# A minibinder against a glyoxalase-family protein from Natrialba chahannaoensis

The starting design is an 88-residue minibinder that lays its first strand alongside a strand of the target, a glyoxalase/fosfomycin resistance/dioxygenase domain-containing protein from Natrialba chahannaoensis. Every structure and binding outcome here comes from computational prediction, not experiment.

Target sequence, possibly a single domain: MVDSVKETVAFYEAHFGFEVTMAVPASEDNIRTNLETDEEIVYTLLERDGVEIMFQEAESLRSDVPAFSDSAVGGSVCLYIEVEDIEAFYESLADDVEVVTELNTTWYGMTECYVRDINGYILGFAEETQ

Starting binder: GRRPKFYRLTVTFPYTHRDEPFIVAYEQRRDPRDDDVRNVDRSFIIQWGDRVFYRSLKEGDIPVRFRTPKEMIDRLERELDEILRLYR

Backbone model:
């Protein structure tokens, strides 16, 4: 759930290397593989290395899934991504990405960091410590 | 230079179904040694109180893939209904 699909895509492409594989405009008449349109996009599917994220504009999602009618953008949902070479990944993060928790090693055997996306969602990035 | 690969992505969210509170994790997992990016295992990890259920999202040998949040939620609700039927 997001306020702007296009802004969310730009953030995830720039900072986390995702690519758009599907986009649906508000008209819902034309499924696209890119965001090269003046129309508002209400849904997108992003992909990196085979794993996928779905983003949908808030009112569109609430209409499709009534169970989310009372859900807020940026709340309740947590993403956790395991990456190859967490140290290289962390080093590559742009200075304007909000780091919530700096890179550290945990009691459960993960080396991880947490950042906040443009919508307020918390993303964890991690690798097994060994 | 080569960029770090992502090999597991988990989205965790609360979900209330038939007045029962669940914590749901949708997990996508691949082998970092496997170059075929289409080999991704998908599952729900469902917490209901102190019980945890693992639900693989394959139909036989064919992986299940969701293209929209509604498709995922529709499948999730079927899995939750079965859990409620068997373990209530």
């Amino acid at each position: 759930m997001v306020d702007s699909v296009k802004e969310t895509v730009a953030f995830y492409e720039a900072h986390f290397g995702f690519e758009v594989t599907m986009a649906v405009p508000a008209s819902e008449d034309n499924i696209r593989t890119n965001l090269e349109t003046d129309e508002e996009i209400v849904y997108t599917l992003l992909e990196r290395d085979g794993v996928e994220i779905m983003f949908q504009e808030a009112e569109s999602l609430r209409s499709d899934v009534p169970a989310f009618s009372d859900s807020a953008v940026g709340g309740s949902v947590c993403l956790y991504i395991e990456v190859e070479d967490i140290e290289a990944f962390y080093e590559s993060l742009a200075d304007d990405v909000e780091v919530v928790t700096e890179l550290n090693t945990t009691w459960y055997g993960m080396t991880e960091c947490y950042v906040r996306d443009i919508n307020g969602y918390i993303l964890g990035f991690a690798e097994e410590t060994q | 230079g080569r960029r770090p690969k992502f090999y597991r992505l988990t989205v965790t969210f609360p979900y209330t179904h038939r007045d029962e509170p669940f914590i749901v994790a949708y997990e996508q997992r691949r082998d970092p040694r496997d170059d075929d990016v289409r080999n991704v295992d998908r599952s729900f990890i469902i917490q209901w109180g102190d019980r945890v259920f693992y639900r693989s999202l394959k139909e036989g040998d064919i992986p299940v893939r969701f293209r929209t949040p509604k498709e995922m939620i529709d499948r999730l609700e079927r899995e939750l209904d079965e859990i409620l039927r068997l373990y209530r």

Backbone hydrogen bonds join the binder's first strand to the target's Cys78, Tyr80 and Glu82. The binder's Phe6 and Leu9 rest against hydrophobic side chains, several of its basic residues meet target carboxylates, and its helix covers the target's Met54, Leu61, Val65 and Phe68. Each mutant carries several changes to the best design so far and is compared with that design.

## The N-terminal loop and first strand

The first mutant combines Pro4 to Gln, Tyr7 to Leu, Arg65 to Phe and Ile73 to Leu, and predicted binding is about the same. Gln4 keeps the backbone hydrogen bond to the target's Arg48 and reaches its Glu84, Asp85 and Ala88. Leu7 preserves the strand pairing, and Leu73 covers the same patch as isoleucine. Phe65 forfeits a salt bridge to the target's Glu52, apparently an affordable loss here. The starting design stays.

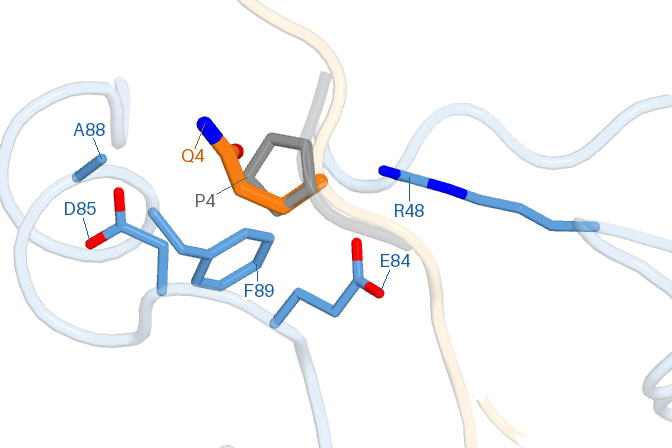
Pro4 to Gln beside the target's Arg48, Glu84 and Phe89, with the old side chain gray, the new one orange and target residues blue. The close-ups each come from a single predicted structure, whose polar contacts are dashed; some don't hold up in repeat predictions, and the text doesn't count them.

Lys5 to Arg, Arg8 to Gly and Glu27 to Arg also leave predicted binding unchanged, and are not kept. Arg5 forms a salt bridge with the target's Glu84. Gly8 loses the bridge to the target's Glu82, but Arg27 and Arg29 on the binder's second strand take it up, which may compensate.

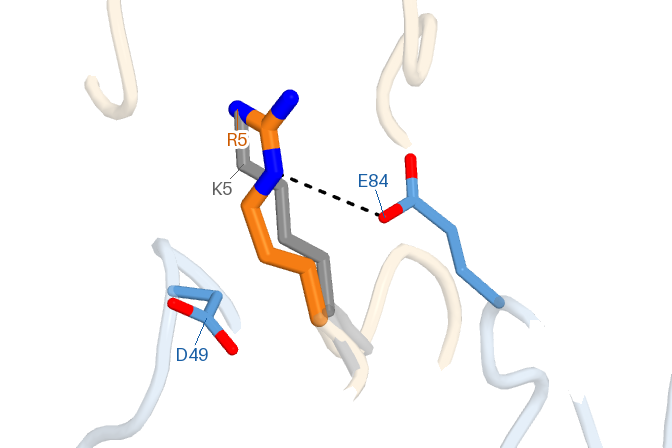
Lys5 to Arg with the target's Asp49 and Glu84.

Together, Arg2 to Pro, Lys5 to Arg, Val37 to Thr and Leu84 to Ile are predicted to strengthen binding. The contacts offer little explanation. Pro2 gives up a salt bridge to the target's Glu84, Arg5 does what lysine did, and Ile84 in the helix makes no steady contact. The gains are small, with Thr37 reaching the target's Gly50 and Pro4 its Ala88. All four changes carry forward.

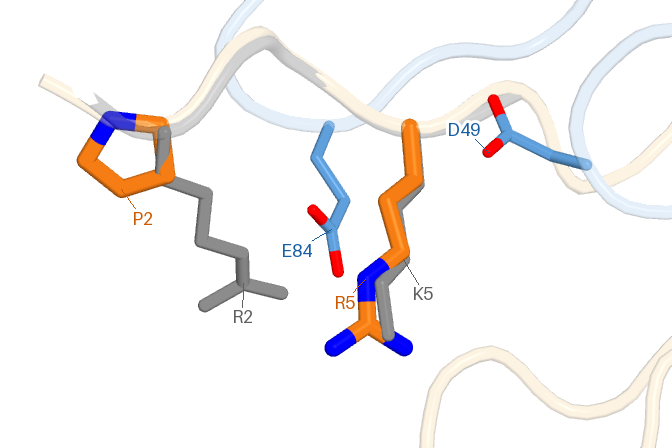
Lys5 to Arg and Arg2 to Pro with the target's Asp49 and Glu84.

## The helix and outlying loops

With Ile62 to Gly, Thr68 to Ser and Ile73 to Val, predicted binding holds level. Position 62 lies in a loop clear of the target. Ser68, just before the helix, only grazes the target's Tyr43, where threonine packed against it, while Val73 still covers the target's Val65 and Phe68. This edge seems to tolerate smaller side chains, but the mutant is not adopted.

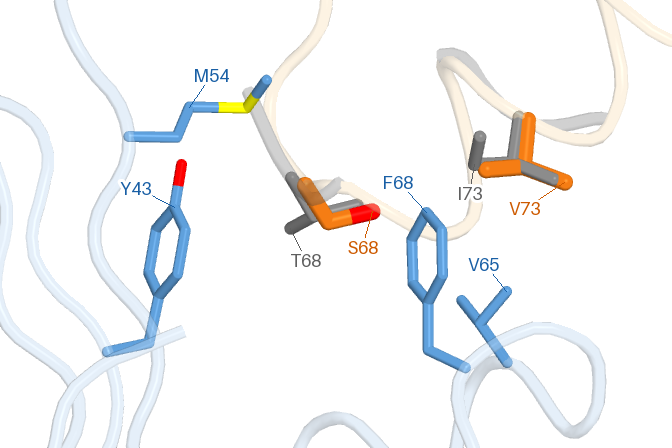
Ile73 to Val and Thr68 to Ser with the target's Tyr43, Met54, Val65 and Phe68.

Asp19 to Gly, Ile23 to Thr and Thr68 to Ser likewise make no appreciable difference to predicted binding. Neither loop position 19 nor strand position 23 engages the target, and Ser68 again loosens the contact with the target's Tyr43. The best design so far stands.

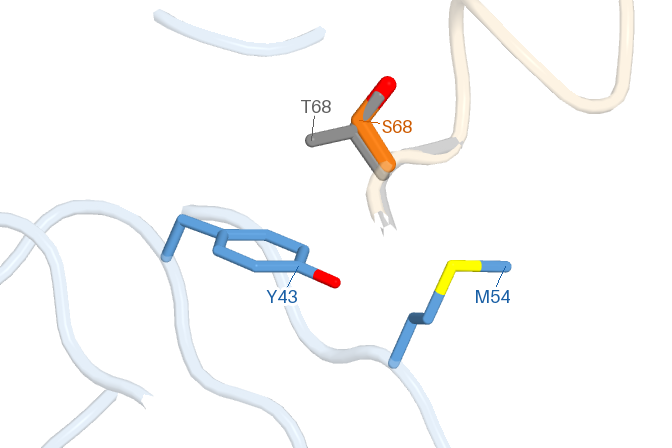
Thr68 to Ser near the target's Tyr43 and Met54.

## The hydrophobic pocket

The mutant with Phe6 to Asp, Arg8 to His, Thr12 to Val and Gln28 to Val is predicted to weaken binding greatly and is dropped. It has no reliable pose, so any explanation rests on the old contacts. Phe6 sits in a pocket lined by the target's Phe18, Ile81, Val83, Phe89 and Phe125, where burying a carboxylate should be costly. The salt bridge from Arg8 and the hydrogen bond from Gln28 to the target's Glu52 backbone are also at risk.

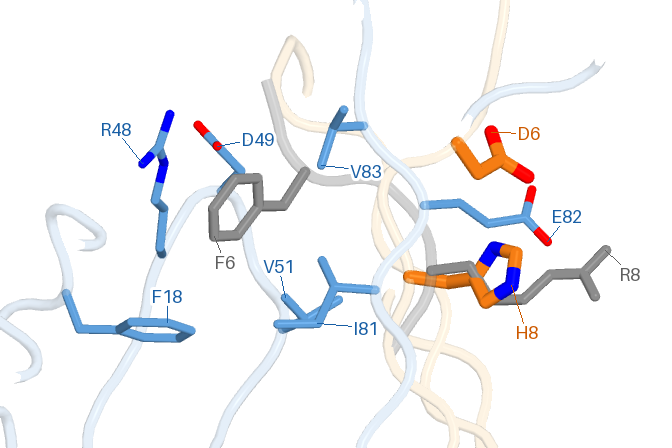
Phe6 to Asp and Arg8 to His, overlaid on the earlier pose, with the target's Phe18, Ile81, Glu82 and Val83.

Arg5 to Lys, Leu9 to Asn, Arg65 to Pro and Pro69 to Arg are predicted to weaken binding sharply, again with no trustworthy placement, and are discarded. Lysine served at position 5 in the starting design, so the others are likelier causes. Asn9 would bring a polar amide against the target's Phe18, Val51, Ile53 and Ile81. Pro65 removes a salt bridge, and Arg69 puts a charge where proline met the target's Met54 and Leu61.

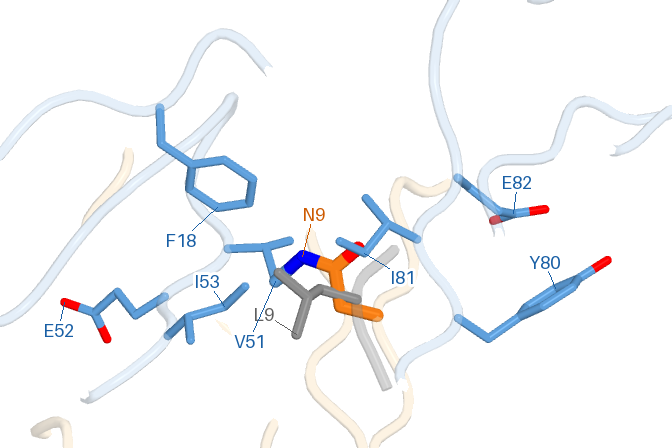
Leu9 to Asn with the target's Phe18, Val51, Ile53 and Ile81.

Next come Phe6 to Trp, Val11 to Met and Phe66 to Tyr, which are predicted to weaken binding. Trp6 reaches the target's Phe16 but loses its Phe89, as does the binder's Pro4, so the larger ring may displace the loop. Met11 adds packing on the target's Val77 and Leu79, and Tyr66 loses an already faint contact. None is retained.

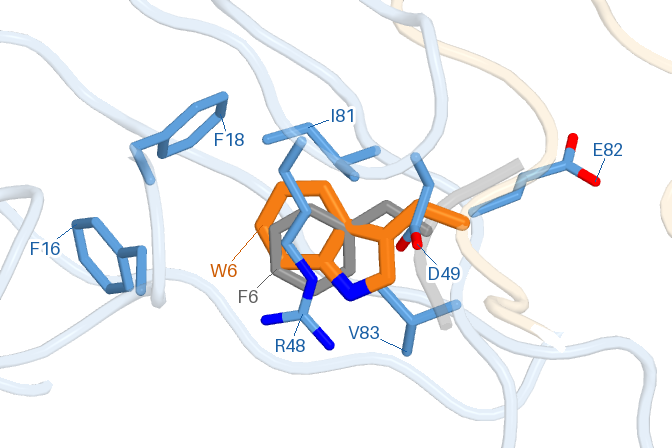
Phe6 to Trp among the target's Phe16, Phe18, Ile81 and Val83.

## The acidic rim

Arg5 to Glu, Arg42 to Phe and Met72 to Lys are predicted to weaken binding and are left behind. Glu5 puts a negative charge near the target's Asp49 and Glu84, while Phe42 on the third strand abandons a salt bridge to the target's Glu52. Both plausibly worsen the match to this acidic surface. In the helix, Lys72 still packs on the target's Met54.

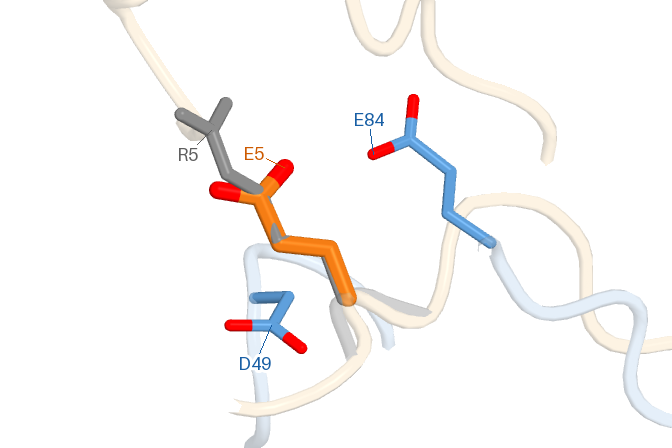
Arg5 to Glu near the target's Asp49 and Glu84.

Binding is also predicted to weaken with Arg5 to Leu, Pro14 to Lys, Arg30 to Lys and Val40 to Arg. Leu5 keeps the packing but brings no charge. Lys14 drifts from the target's Ser76, and Lys30 loses arginine's hydrogen bond to the target's Asp49 backbone. Arg40 makes new hydrogen bonds to that same target loop, apparently without making up the difference. The mutant is set aside.

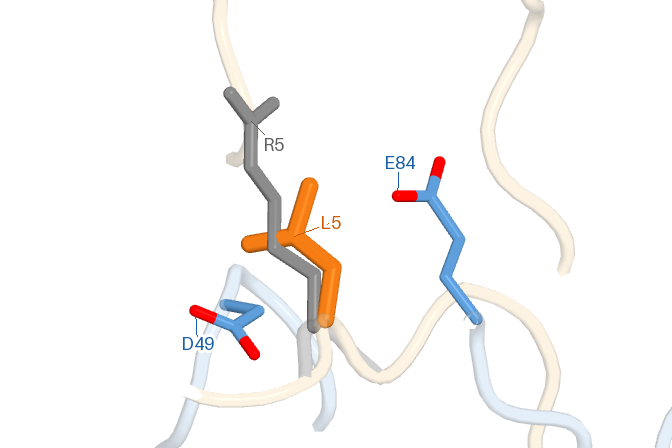
Arg5 to Leu with the target's Asp49 and Glu84.

For Arg5 to Tyr, Arg30 to Tyr, Phe66 to Val and Met72 to Ile, the prediction is much weaker binding, and none is kept. No dependable pose emerges. Both arginines contacted the target's Asp49, so replacing them together may undo that part of the rim. The changes at 66 and 72 could also disturb the binder's surface over the target's Met54.

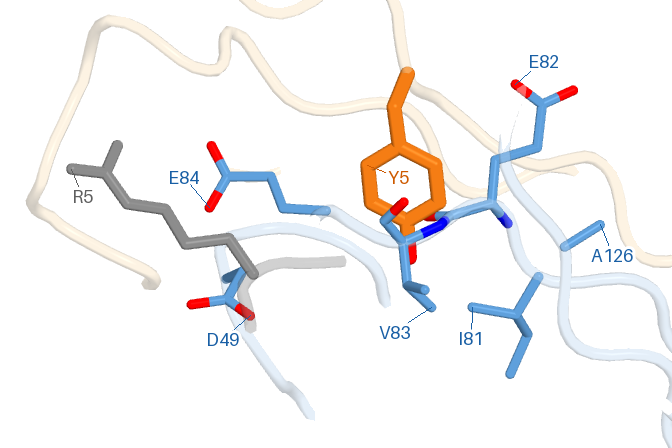
Arg5 to Tyr, superposed on the earlier pose, with the target's Asp49, Glu82 and Glu84.

## The flanks of the paired strands

Phe13 to Leu, Arg42 to Leu, Phe66 to Trp and Arg67 to Ile are predicted to weaken binding. Leu13 gains packing on the target's Phe68 and Val77, but Leu42 loses the bridge to its Glu52. In the loop before the helix, Ile67 leaves the target's Met22 and Trp66 finds no steady partner. These losses probably outweigh the gain, and the mutant goes no further.

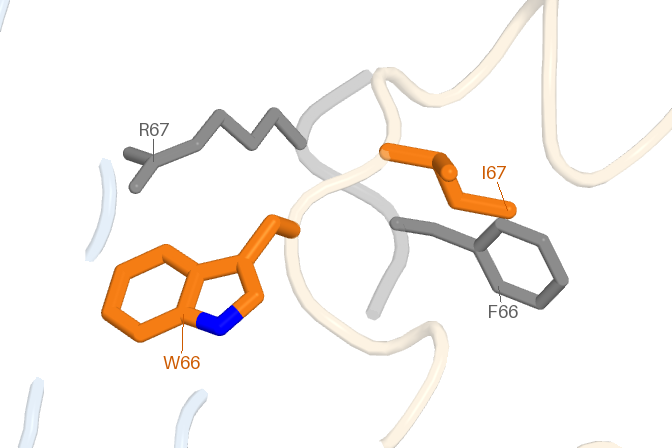
Arg67 to Ile and Phe66 to Trp, with the old binder overlaid on the new pose and no target residue near enough to draw.

The combination of Pro4 to Gln, Phe6 to Asn, Thr10 to Leu and Val40 to Thr is predicted to weaken binding and is passed over. Asn6 is out of the pocket and Gln4 loses its contacts. Since Gln4 stayed engaged in the first mutant, losing the phenyl ring is the likelier reason the loop lets go. Leu10 adds packing on the target's Tyr80, and Thr40 a hydrogen bond to its Gly50 backbone.

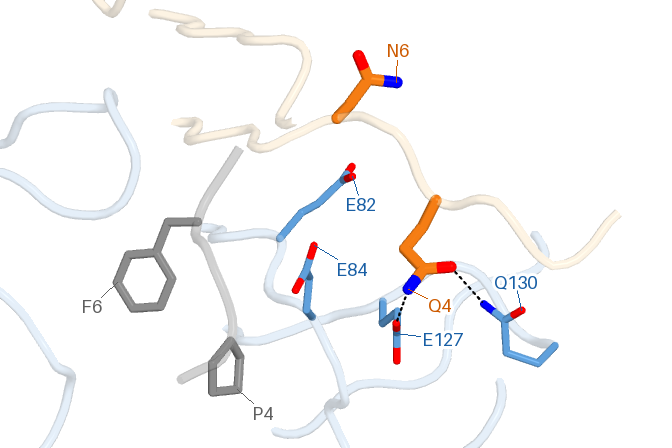
Phe6 to Asn and Pro4 to Gln, with the old binder overlaid on the new pose, near the target's Glu82, Glu84, Glu127 and Gln130.

Glu59 to Asp, Pro63 to Arg, Thr68 to Ser and Ile73 to Val are predicted to strengthen binding, giving a new best design so far. The contacts do not show why. Loop positions 59 and 63 make no steady contact, Ser68 leaves the target's Tyr43, and Val73 keeps its patch. Ser68 and Val73 appeared together earlier without benefit, so an indirect effect of the loop changes is possible.

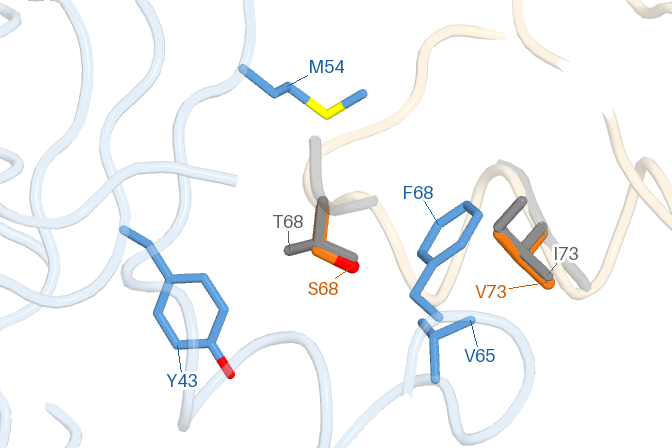
Ile73 to Val and Thr68 to Ser beside the target's Tyr43, Met54, Val65 and Phe68.

Arg5 to Tyr, Pro14 to His and Tyr15 to Ile are predicted to weaken binding substantially and are not taken up. Tyr5 loses the salt bridge that arginine now makes with the target's Glu84. At the far end of the first strand, His14 only brushes the target's Ser76, and Ile15 keeps its Ala67 but loses its Phe68. The strand may therefore be loosened at both ends.

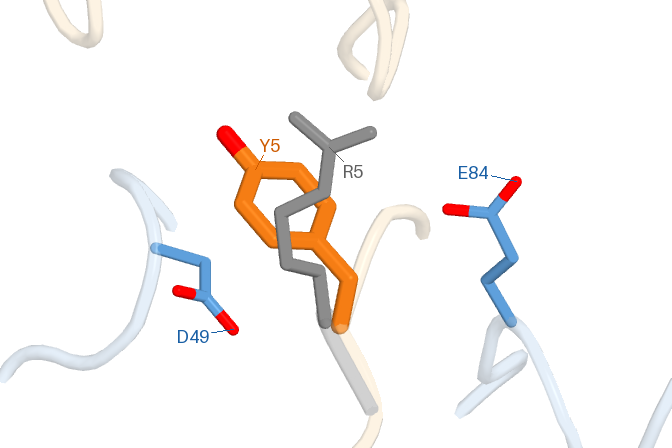
Arg5 to Tyr with the target's Asp49 and Glu84.

## The central strand and its neighbors

Changing Tyr7 to Val, Arg8 to Met and Pro69 to Leu is predicted to strengthen binding, and all three carry forward. Val7, a good strand former, keeps the backbone pairing. Met8 adds packing on the target's Tyr80, while Arg29 takes over the salt bridge to the target's Glu82. Leu69 lies on the target's Met54 and Leu61, no longer touching its Gln56. Added hydrophobic contact with the charge pairing preserved is a plausible explanation, though no change is isolated.

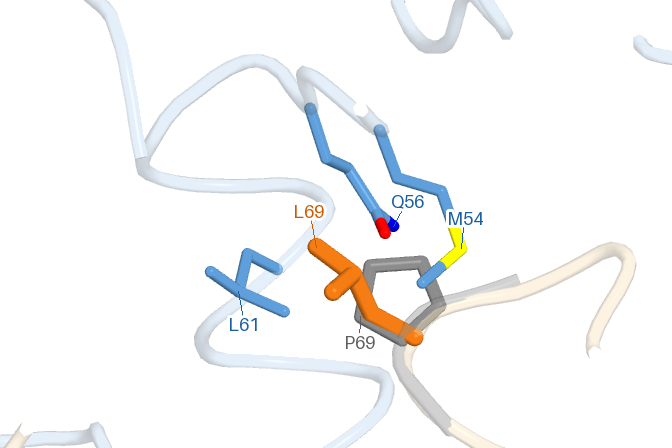
Pro69 to Leu with the target's Met54, Gln56 and Leu61.

Pro4 to Val, Phe13 to Leu and Gln28 to Ile are predicted to weaken binding severely and are rejected. The pose is too uncertain to read. Pro4 packed on the target's Ala88 and Phe89, whereas Phe13 made only light contact. Isoleucine has no amide to hydrogen bond with the target's Glu52 backbone, and the earlier Val28 mutant also lacked a reliable pose, which casts suspicion on position 28.

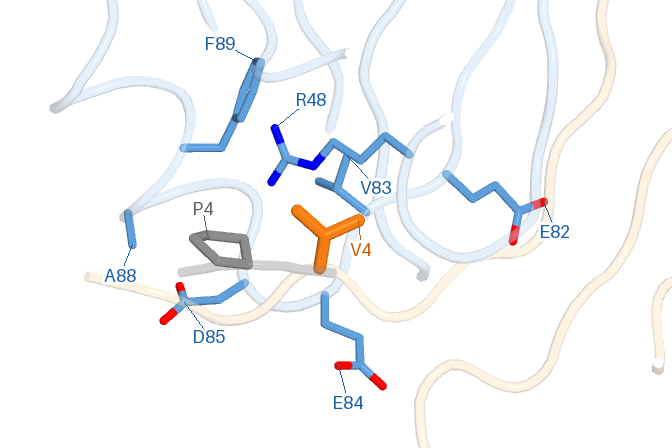
Pro4 to Val, placed on the earlier pose, with the target's Arg48, Ala88 and Phe89.

With Leu9 to Glu, Phe13 to Tyr and Lys70 to Trp, binding is predicted to weaken greatly. Glu9 loses the target's Phe18 and sets a carboxylate against its Val51, Ile53 and Ile81, probably at a heavy cost in desolvation. Tyr13 adds packing on the target's Phe68 and Val77, while Trp70 in the helix remains peripheral. The best design so far is unchanged.

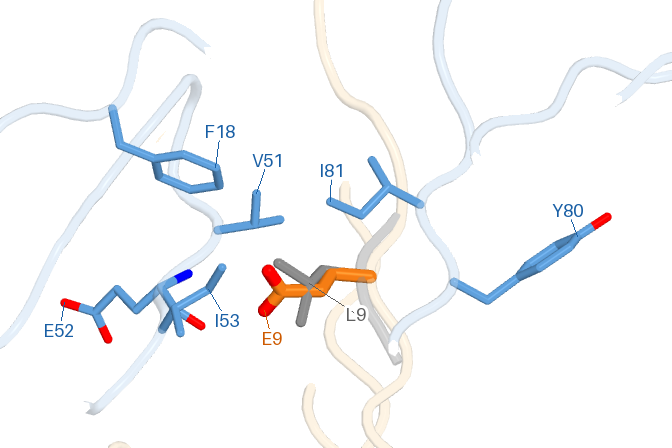
Leu9 to Glu against the target's Phe18, Val51, Ile53 and Ile81.

Phe6 to Leu, Thr37 to Asp, Phe66 to Tyr and Leu69 to Gln are predicted to weaken binding and are not kept. Leu6 occupies the pocket but misses the target's Phe89 and Phe125. Asp37 brings like charge near the target's Glu47 and Asp49, Tyr66 makes no steady contact, and Gln69 puts a polar group on its Met54 and Leu61. Several of these could contribute.

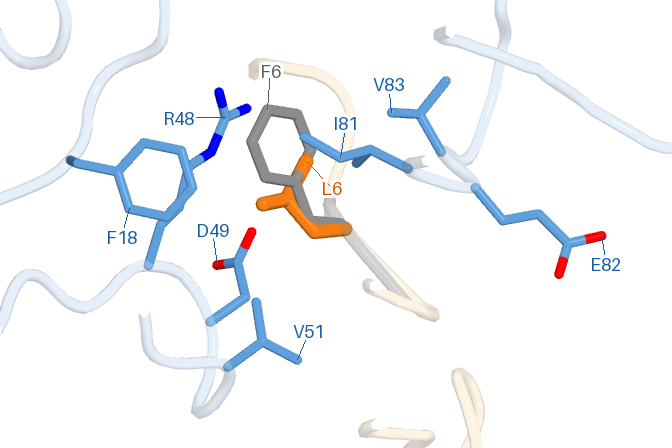
Phe6 to Leu with the target's Phe18, Val51, Ile81 and Val83.

## What the target wants

The best design overall is the mutant that introduced Val7, Met8 and Leu69. It inherits Pro2, Arg5, Thr37, Asp59, Arg63, Ser68, Val73 and Ile84. Its modelled interface is confident, and it is predicted to bind far more strongly than the start.

Final binder: GPRPRFVMLTVTFPYTHRDEPFIVAYEQRRDPRDDDTRNVDRSFIIQWGDRVFYRSLKDGDIRVRFRSLKEMVDRLERELDEIIRLYR

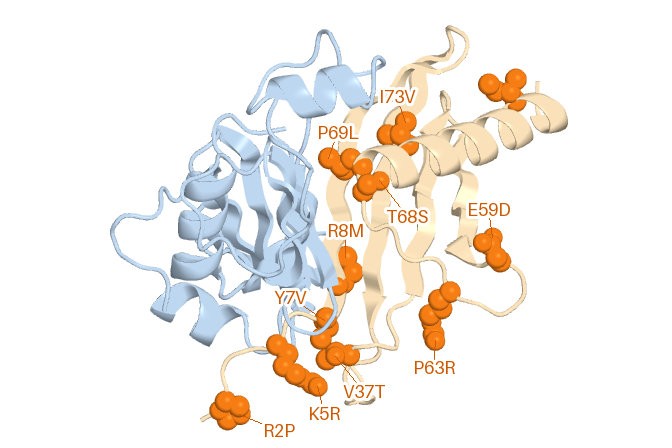
The final complex, with the target pale blue, the binder pale orange and side chains that differ from the start as orange spheres.

The predictions favor a binder strand paired with the target's Cys78 to Glu82, anchored by phenylalanine at binder position 6 and leucine at 9. Every mutant replacing either is predicted to bind more weakly, although each carries other changes too. Hydrophobic side chains suit binder positions 7, 8, 69 and 73, and Pro14 and Tyr15 hold the strand's far end.

Around this core, the predictions favor a basic residue at binder position 5, Arg29 and Arg42 facing the target's Glu82 and Glu52, and Gln28 and Arg30 hydrogen bonding to its backbone. They disfavor polar or charged groups at positions 6 and 9, a larger or smaller side chain at 6, and carboxylates near the target's Asp49 and Glu84.